# Side-chain choices for a minibinder against a Corallococcus DUF1579 protein

A loop phenylalanine, with nonpolar binder side chains clustered around it, is the landmark of this site on the DUF1579 domain-containing protein from Corallococcus. Its partner here is a 64-residue minibinder. All structures and binding changes are computed by a model, not measured.

Target sequence: MSQERLQQSLSAGPHHLLSRLVGTWEGVARTWFQPDKLEDESPISGTFRSVLDGRYVVHEYTSAMGGKPLSGIATLGYHLDGRQFTLSWVDTFHVGTDIMSLLGEPGVSDSISVTGSYYTGEQTPRWGWRVDIEVAGPDALVITHFNIEPGAEPQKAIEIQYKRRG

Starting binder: SLEEELEKAFEKYHGDFKKLIKALKKIKRRVRDQEDEFFKIAERLFQKYFGFNPEVLYFFLLDD

Predicted complex (target, then binder):
């Protein structure tokens, strides 16, 4: 991969958008298991760190579900030749012992949308999952997750409203 | 039967996750000699109502 293409992306392209996520964040995570029924509202604390010369940002966080602690790690990048954002996600509650992989083409500015799928059980179809990240302002992020039953419309499952702490 | 009891718990409490977990814990304690069957049925029912990874149940039901 040309170093020039990466530097251009870091200065004004998709890797620059990734760099805007960097920082320490505090907020609230809201979770729905069924449409229109809020199941949990818990504090969330996390960081986005730039790694590998700006090629990726790593989101590490802690939160809770039903009063029990949970934590997760997501690695977000942009594949220059493939022209798509990439996300790899692990989480002690939402993903368990699996790893979820999500991909998405760039869209409107200040937002990232990636989609993948996850294991639901022996001999059952995989369901879809979408993660939308919106830079709502210099000190505000909204991260929204959607659960996608095969053949159905996405349903909001998680909404994280972050404010920058540093 | 264990299956009927679990089906009733999910039907009654799927709209209140905390009550559902409490009910499942109570059943699990009573049928500890059938733990494998308990989880097999509970995982199927959880996936039916919520669609999530069945490991979600272990997060709450395996106290370690």
């Amino acid at each position: 991969m040309s170093q020039e293409r990466l530097q251009q992306s870091l200065s004004a392209g998709p890797h620059h958008l990734l760099s805007r996520l960097v920082g320490t964040w505090e907020g609230v995570a809201r979770t729905w298991f069924q449409p229109d029924k809020l199941e949990d509202e818990s504090p969330i604390s996390g960081t986005f760190r730039s790694v590998l010369d700006g090629r990726y940002v790593v989101h590490e966080y802690t939160s809770a579900m039903g009063g029990k602690p949970l934590s997760g790690i997501a690695t977000l990048g942009y594949h220059l030749d493939g022209r798509q954002f990439t996300l790899s996600w692990v989480d002690t509650f939402h993903v368990g012992t699996d790893i979820m992989s999500l991909l998405g083409e760039p869209g409107v500015s200040d937002s990232i949308s990636v989609t993948g799928s996850y294991y639901t059980g022996e001999q059952t179809p995989r369901w879809g999952w979408r993660v939308d990240i919106e830079v709502a302002g210099p000190d505000a992020l909204v991260i929204t997750h959607f659960n996608i039953e095969p053949g159905a419309e996405p349903q909001k499952a998680i909404e994280i409203q972050y404010k920058r702490r540093g | 039967s264990l299956e009927e009891e679990l089906e009733k718990a999910f039907e009654k409490y799927h709209g209140d996750f905390k009550k559902l977990i409490k009910a499942l814990k109570k059943i699990k304690r009573r049928v500890r000699d059938q733990e494998d069957e308990f989880f097999k049925i509970a995982e199927r029912l959880f996936q039916k109502y919520f669609g999530f990874n069945p490991e979600v149940l272990y997060f709450f039901l395996l106290d370690d």

That landmark, target Phe93, meets Val56, Phe59 and Phe60 of the binder's fourth helix. In the preceding loop, binder Phe52 lies against target Phe33, Trp129 and Asn147. Each step makes replacements in the working design, the best variant so far.

## The fourth helix

Does Val56Pro compromise predicted binding relative to the starting design? No, it matches it. Proline keeps valine's contact with target Phe93 and adds Phe33, while the backbone of binder Gly51 switches its hydrogen bond from target Tyr118 to Asn147. Either compact nonpolar residue seems to fit, and valine stays.

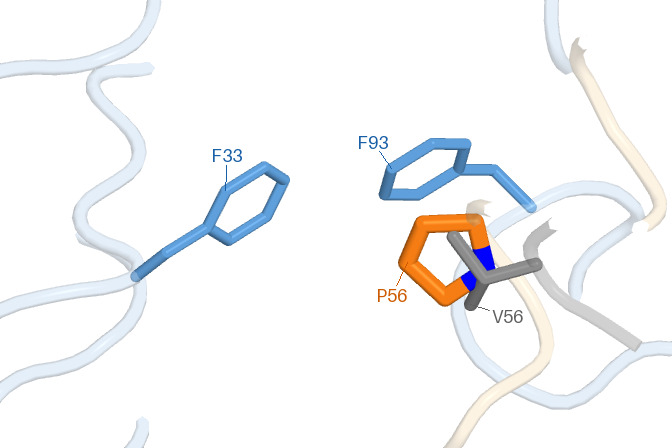
Val56Pro, with the old side chain gray, the new one orange, and target Phe33 and Phe93 blue. The close-ups each come from a single predicted structure, whose polar contacts are dashed; the text goes by what most predictions agree on, which may be fewer bonds.

Would one expect Glu55Tyr with Phe60Met to bind less well? No, comparable binding is expected. Tyr55 gives up glutamate's hydrogen bonds to target Thr97 and rests on Gly96. Met60 keeps target Phe93, loses Met65 and bonds through its backbone to Lys68. Gains and losses may cancel, and neither replacement is kept.

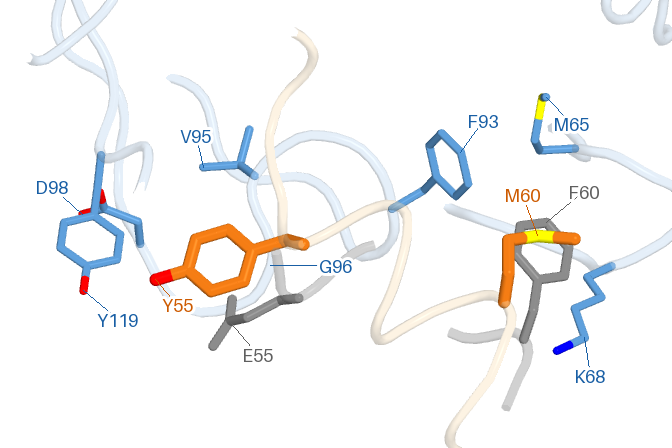
Glu55Tyr and Phe60Met near target Met65, Lys68, Phe93 and Gly96.

## The second helix

True or false: Phe17Asp changes predicted binding very little. False; it deteriorates. Binder Phe17 lies against target Phe33 and Glu39, whereas the aspartate variant cannot be placed reliably. A small acid plausibly suits neither an aromatic neighbor nor another negative charge. Phenylalanine stays.

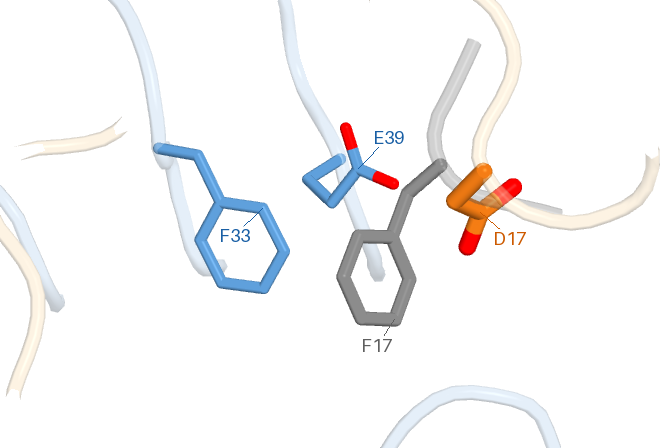
Phe17Asp beside target Phe33 and Glu39.

Do Lys26Glu and Lys28Gln together compromise modelled binding? No, they match the working design. Neither position touches the target consistently, before or after, which probably explains why the change in charge matters so little. Both lysines remain.

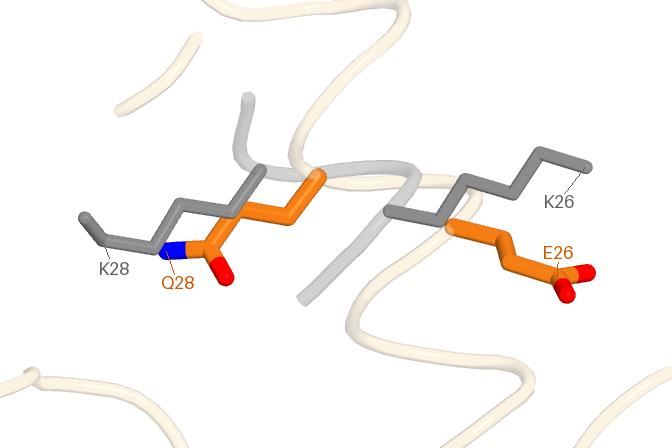
Lys26Glu and Lys28Gln, with no target residue near enough to draw.

## The loop before the fourth helix and its surroundings

Is Phe52Tyr with Asn53Ile predicted to bind less well than the working design? No, similar binding is predicted. Tyr52 keeps target Phe33 and Trp129 but loses Asn147. Ile53 settles against target Val95, which asparagine only grazes. The altered packing brings no net advantage, so the pair is set aside.

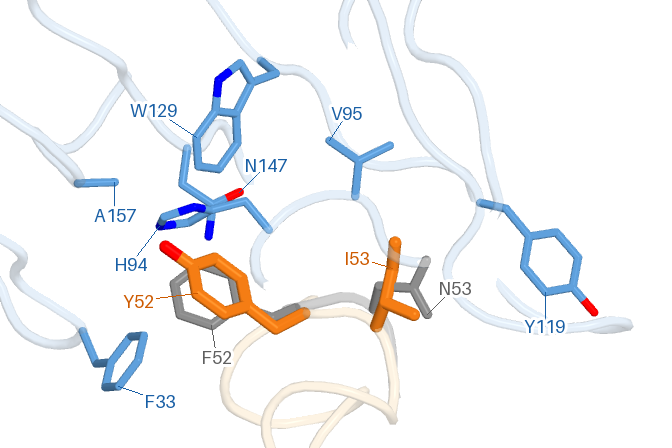
Phe52Tyr and Asn53Ile among target Phe33, His94, Val95, Trp129 and Asn147.

True or false: Asn53Phe makes little difference to computed binding. True. Asparagine brushes target Val95, Tyr118 and Tyr119, while phenylalanine leans on Trp129. Extra aromatic contact at this position is apparently not enough to help, and the working design keeps Asn53.

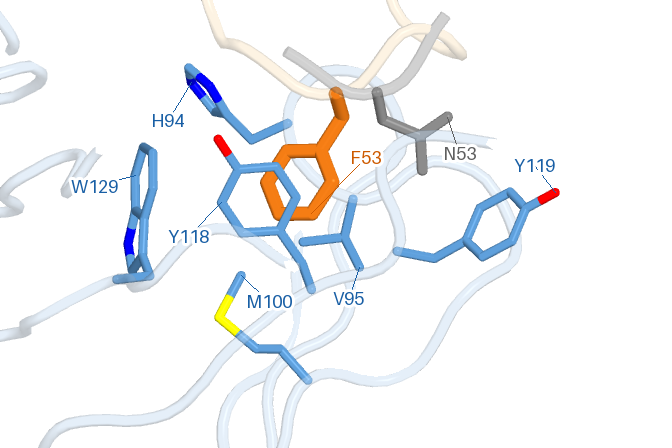
Asn53Phe with target Val95, Tyr118, Tyr119 and Trp129.

Does Phe17Trp, back in the second helix, compromise predicted binding? No, it comes out about level, though its pose is uncertain. Whether tryptophan inherits the contacts with target Phe33 and Glu39 is therefore unknown. Set beside the aspartate result, this suggests that position 17 prefers a large ring to a small acid. Phe17 is retained.

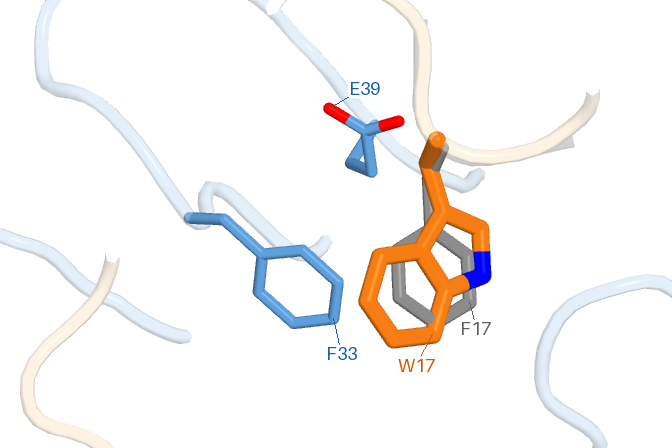
Phe17Trp beside target Phe33 and Glu39.

Would one expect Glu55Asp, early in the fourth helix, to weaken binding? No, comparable binding is expected. The shorter acid loses the hydrogen bonds to target Thr97 and only skims Gly96 and Thr97. As the tyrosine variant also suggests, those bonds seem dispensable. Glu55 stays.

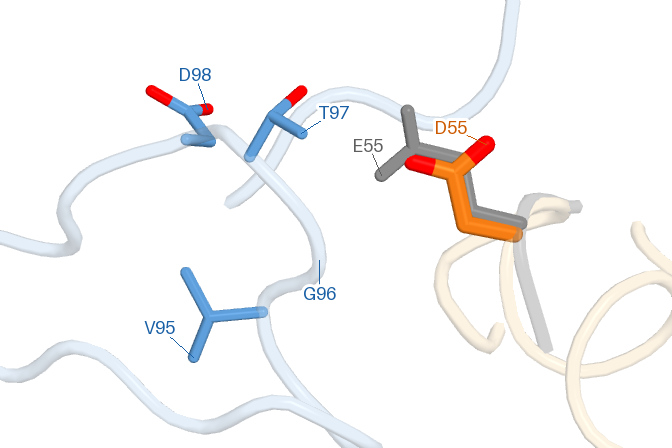
Glu55Asp near target Gly96 and Thr97.

True or false: Phe52Tyr alone changes predicted binding very little. False; it improves greatly. The ring still lies against target Phe33 and Trp129, and although it leaves Asn147, it now hydrogen-bonds to His94. Binder Asn53 bonds to the backbone of target His94 and meets Tyr118, while the backbone bond from binder Gly51 moves from target Tyr118 to Asn147.

Tyrosine probably suits this spot because its hydroxyl adds a polar link without sacrificing aromatic packing. The earlier pairing with Asn53Ile shows neither bond to target His94, so isoleucine seems to cancel the benefit. Phe52Tyr enters the working design.

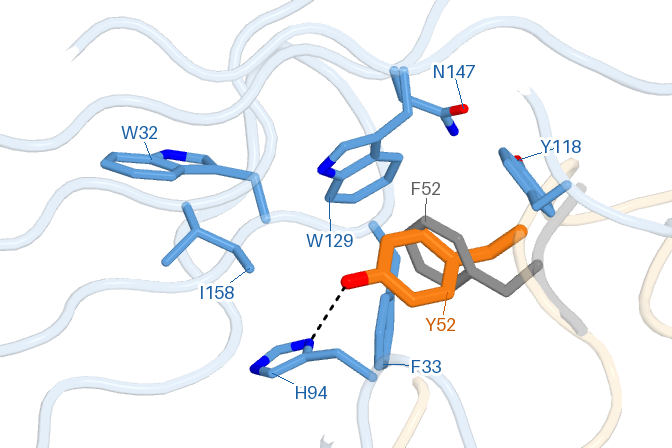
Phe52Tyr among target Phe33, His94, Tyr118, Trp129 and Asn147.

## The third and fourth helices and the loop between them

Do Gln47Leu and Phe50Ile, both in the third helix, compromise modelled binding? No, they improve it. Glutamine meets target Thr120, and leucine extends that contact to Thr124 and Trp127. Ile50 takes over phenylalanine's contact with target Phe33. Some contacts lapse, including a hydrogen bond from binder Glu55 to target Thr97. Leucine's broader nonpolar packing is a plausible cause of the gain, but neither replacement is tested alone. Both are carried forward.

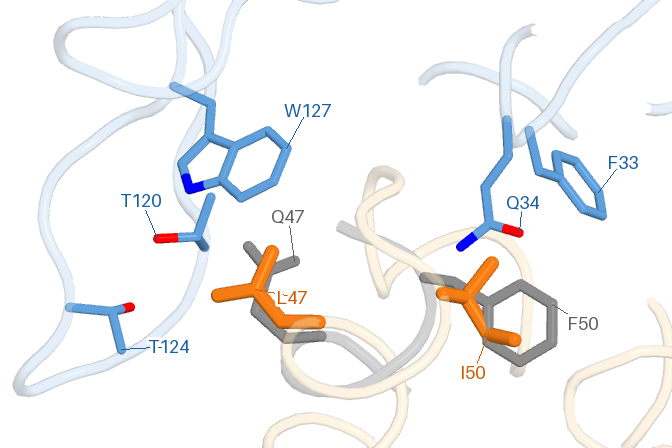
Gln47Leu and Phe50Ile with target Phe33, Thr120, Thr124 and Trp127.

Is Phe59Tyr with Phe60Trp, in the fourth helix, expected to bind less well? Yes, weaker binding is predicted. Tyr59 gains a hydrogen bond to the backbone of target Pro69 but stops packing against Pro69 and Leu70. Trp60 keeps target Met65, Lys68 and Phe93 and adds Gly66. This largely nonpolar patch may disfavor the hydroxyl, the extra bulk or both. The phenylalanines stay.

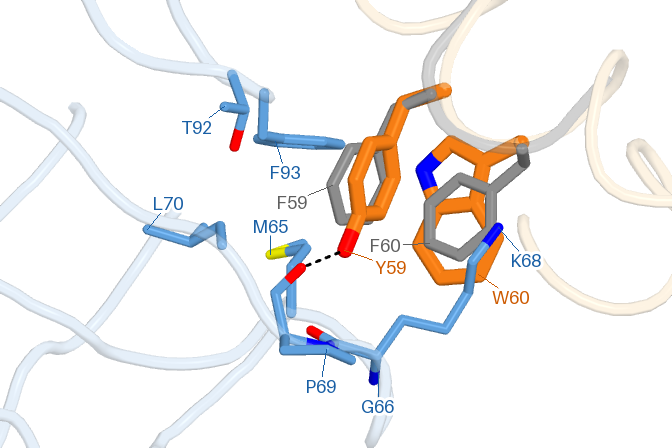
Phe59Tyr and Phe60Trp against target Met65, Lys68, Pro69, Leu70 and Phe93.

True or false: Tyr52Asp with Phe59Arg leaves computed binding nearly unchanged. False; it deteriorates sharply. No dependable pose emerges, so the new contacts are unknown. The pair removes the ring that meets target Phe33 and Trp129 and the ring that meets Leu70 and Phe93. Charged groups are costly to bury and probably substitute poorly, though the blame cannot be divided. Neither is kept.

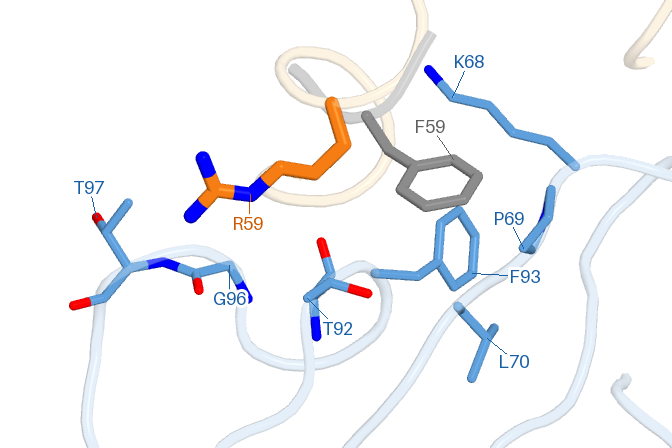
Phe59Arg, with the variant laid onto the earlier design's pose, near target Lys68, Leu70 and Phe93.

Does Leu47Tyr with Tyr52Arg compromise predicted binding? Yes, severely. Tyr47 keeps target Thr120 but trades Thr124 and Trp127 for Tyr119 and Gly121. Arg52 still lies along target Phe33 and Trp129, but bonds to the backbone of Trp32 instead of to His94. Binder Ile50 loses target Phe33, and binder Tyr49 and Gly51 lose backbone hydrogen bonds. The pair appears to unsettle this whole stretch, and the working design is unchanged.

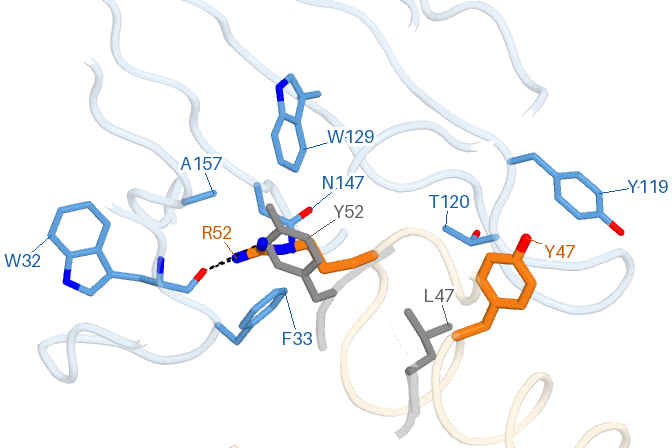
Leu47Tyr and Tyr52Arg with target Trp32, Phe33, Tyr119, Thr120 and Trp129.

Would one expect Asn53Asp to bind less well than the working design? No, similar binding is expected. Aspartate stays against target Tyr118 and bonds to the backbone of Val95 in place of His94. Being close to asparagine in size and also polar, it can plausibly fill much the same role in the loop. Asn53 remains.

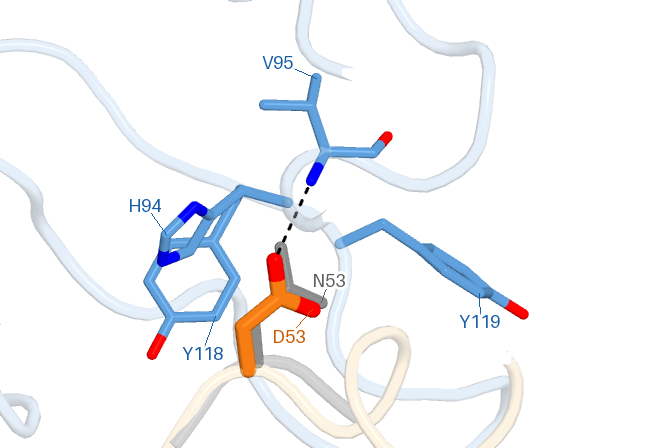
Asn53Asp near target His94, Val95 and Tyr118.

## The fourth helix and the tail

True or false: Val56Ser with Asp63Gly changes modelled binding very little. False; it improves. Serine keeps valine's contact with target Phe93 and adds a hydrogen bond to that residue's backbone. Position 63, in the tail, makes no lasting target contact in either form. Elsewhere, the backbone of binder Gly15 bonds to target Lys37, and binder Glu55 regains its bond to target Thr97. Serine's small hydroxyl is an attractive explanation, but glycine may contribute too. Both join the working design.

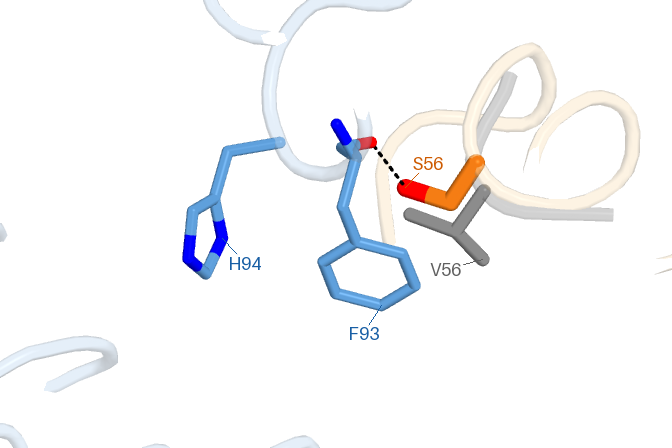
Val56Ser beside target Phe93 and His94.

Do Glu55Gln and Phe59Arg compromise predicted binding? Yes, by a wide margin. Gln55 touches target Tyr119 instead of bonding to Thr97. Binder Phe59 spans target Met65, Lys68, Pro69, Leu70, Thr92 and Phe93, whereas arginine finds no stable partner. Since other replacements at position 55 are tolerated, losing the ring is the likelier cause, although this step does not isolate it. Neither replacement is kept.

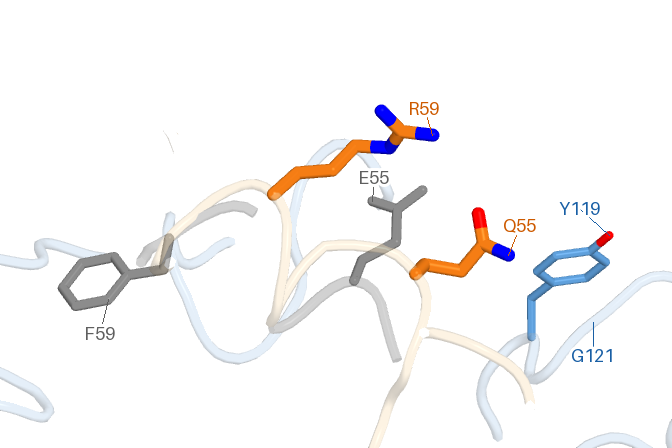
Glu55Gln and Phe59Arg, with the old binder laid onto the new pose, near target Tyr119 and Gly121.

## The whole interface

The best design carries Gln47Leu, Phe50Ile, Phe52Tyr, Val56Ser and Asp63Gly. It is predicted to bind far better than the start, and its interface is modelled with confidence.

Final binder: SLEEELEKAFEKYHGDFKKLIKALKKIKRRVRDQEDEFFKIAERLFLKYIGYNPESLYFFLLGD

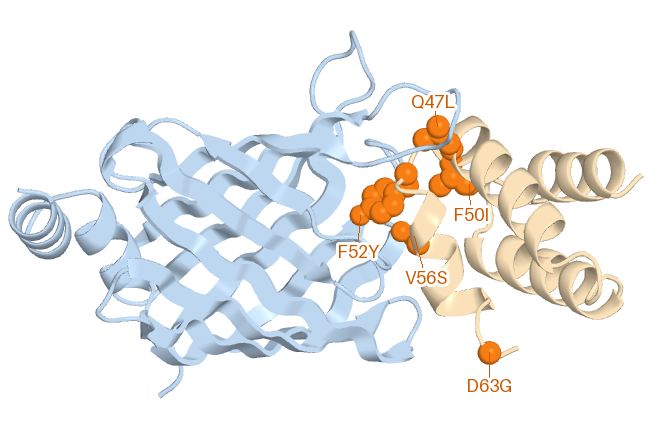
The final complex, with the target pale blue, the binder pale orange and the side chains that differ from the start as orange spheres.

The predictions favor aromatic packing supported by well-placed hydrogen bonds. The clearest preference is tyrosine at binder position 52, resting on target Phe33 and Trp129 and bonding to His94, with asparagine or aspartate next to it at binder position 53. They also favor phenylalanines at 59 and 60 against the patch around target Phe93, and an aromatic ring at binder position 17.

On the evidence of paired replacements, they favor aliphatic Leu47 and Ile50, facing target Trp127 and Phe33 respectively, and a small polar Ser56 reaching the target backbone, accompanied by binder Gly63. Binder positions 26, 28 and 55 appear tolerant.

The choices to avoid, by these predictions, are aspartate at 17 and isoleucine at 53 beside Tyr52, along with the combinations that put charges at 52 or 59 or enlarge the rings at 59 and 60.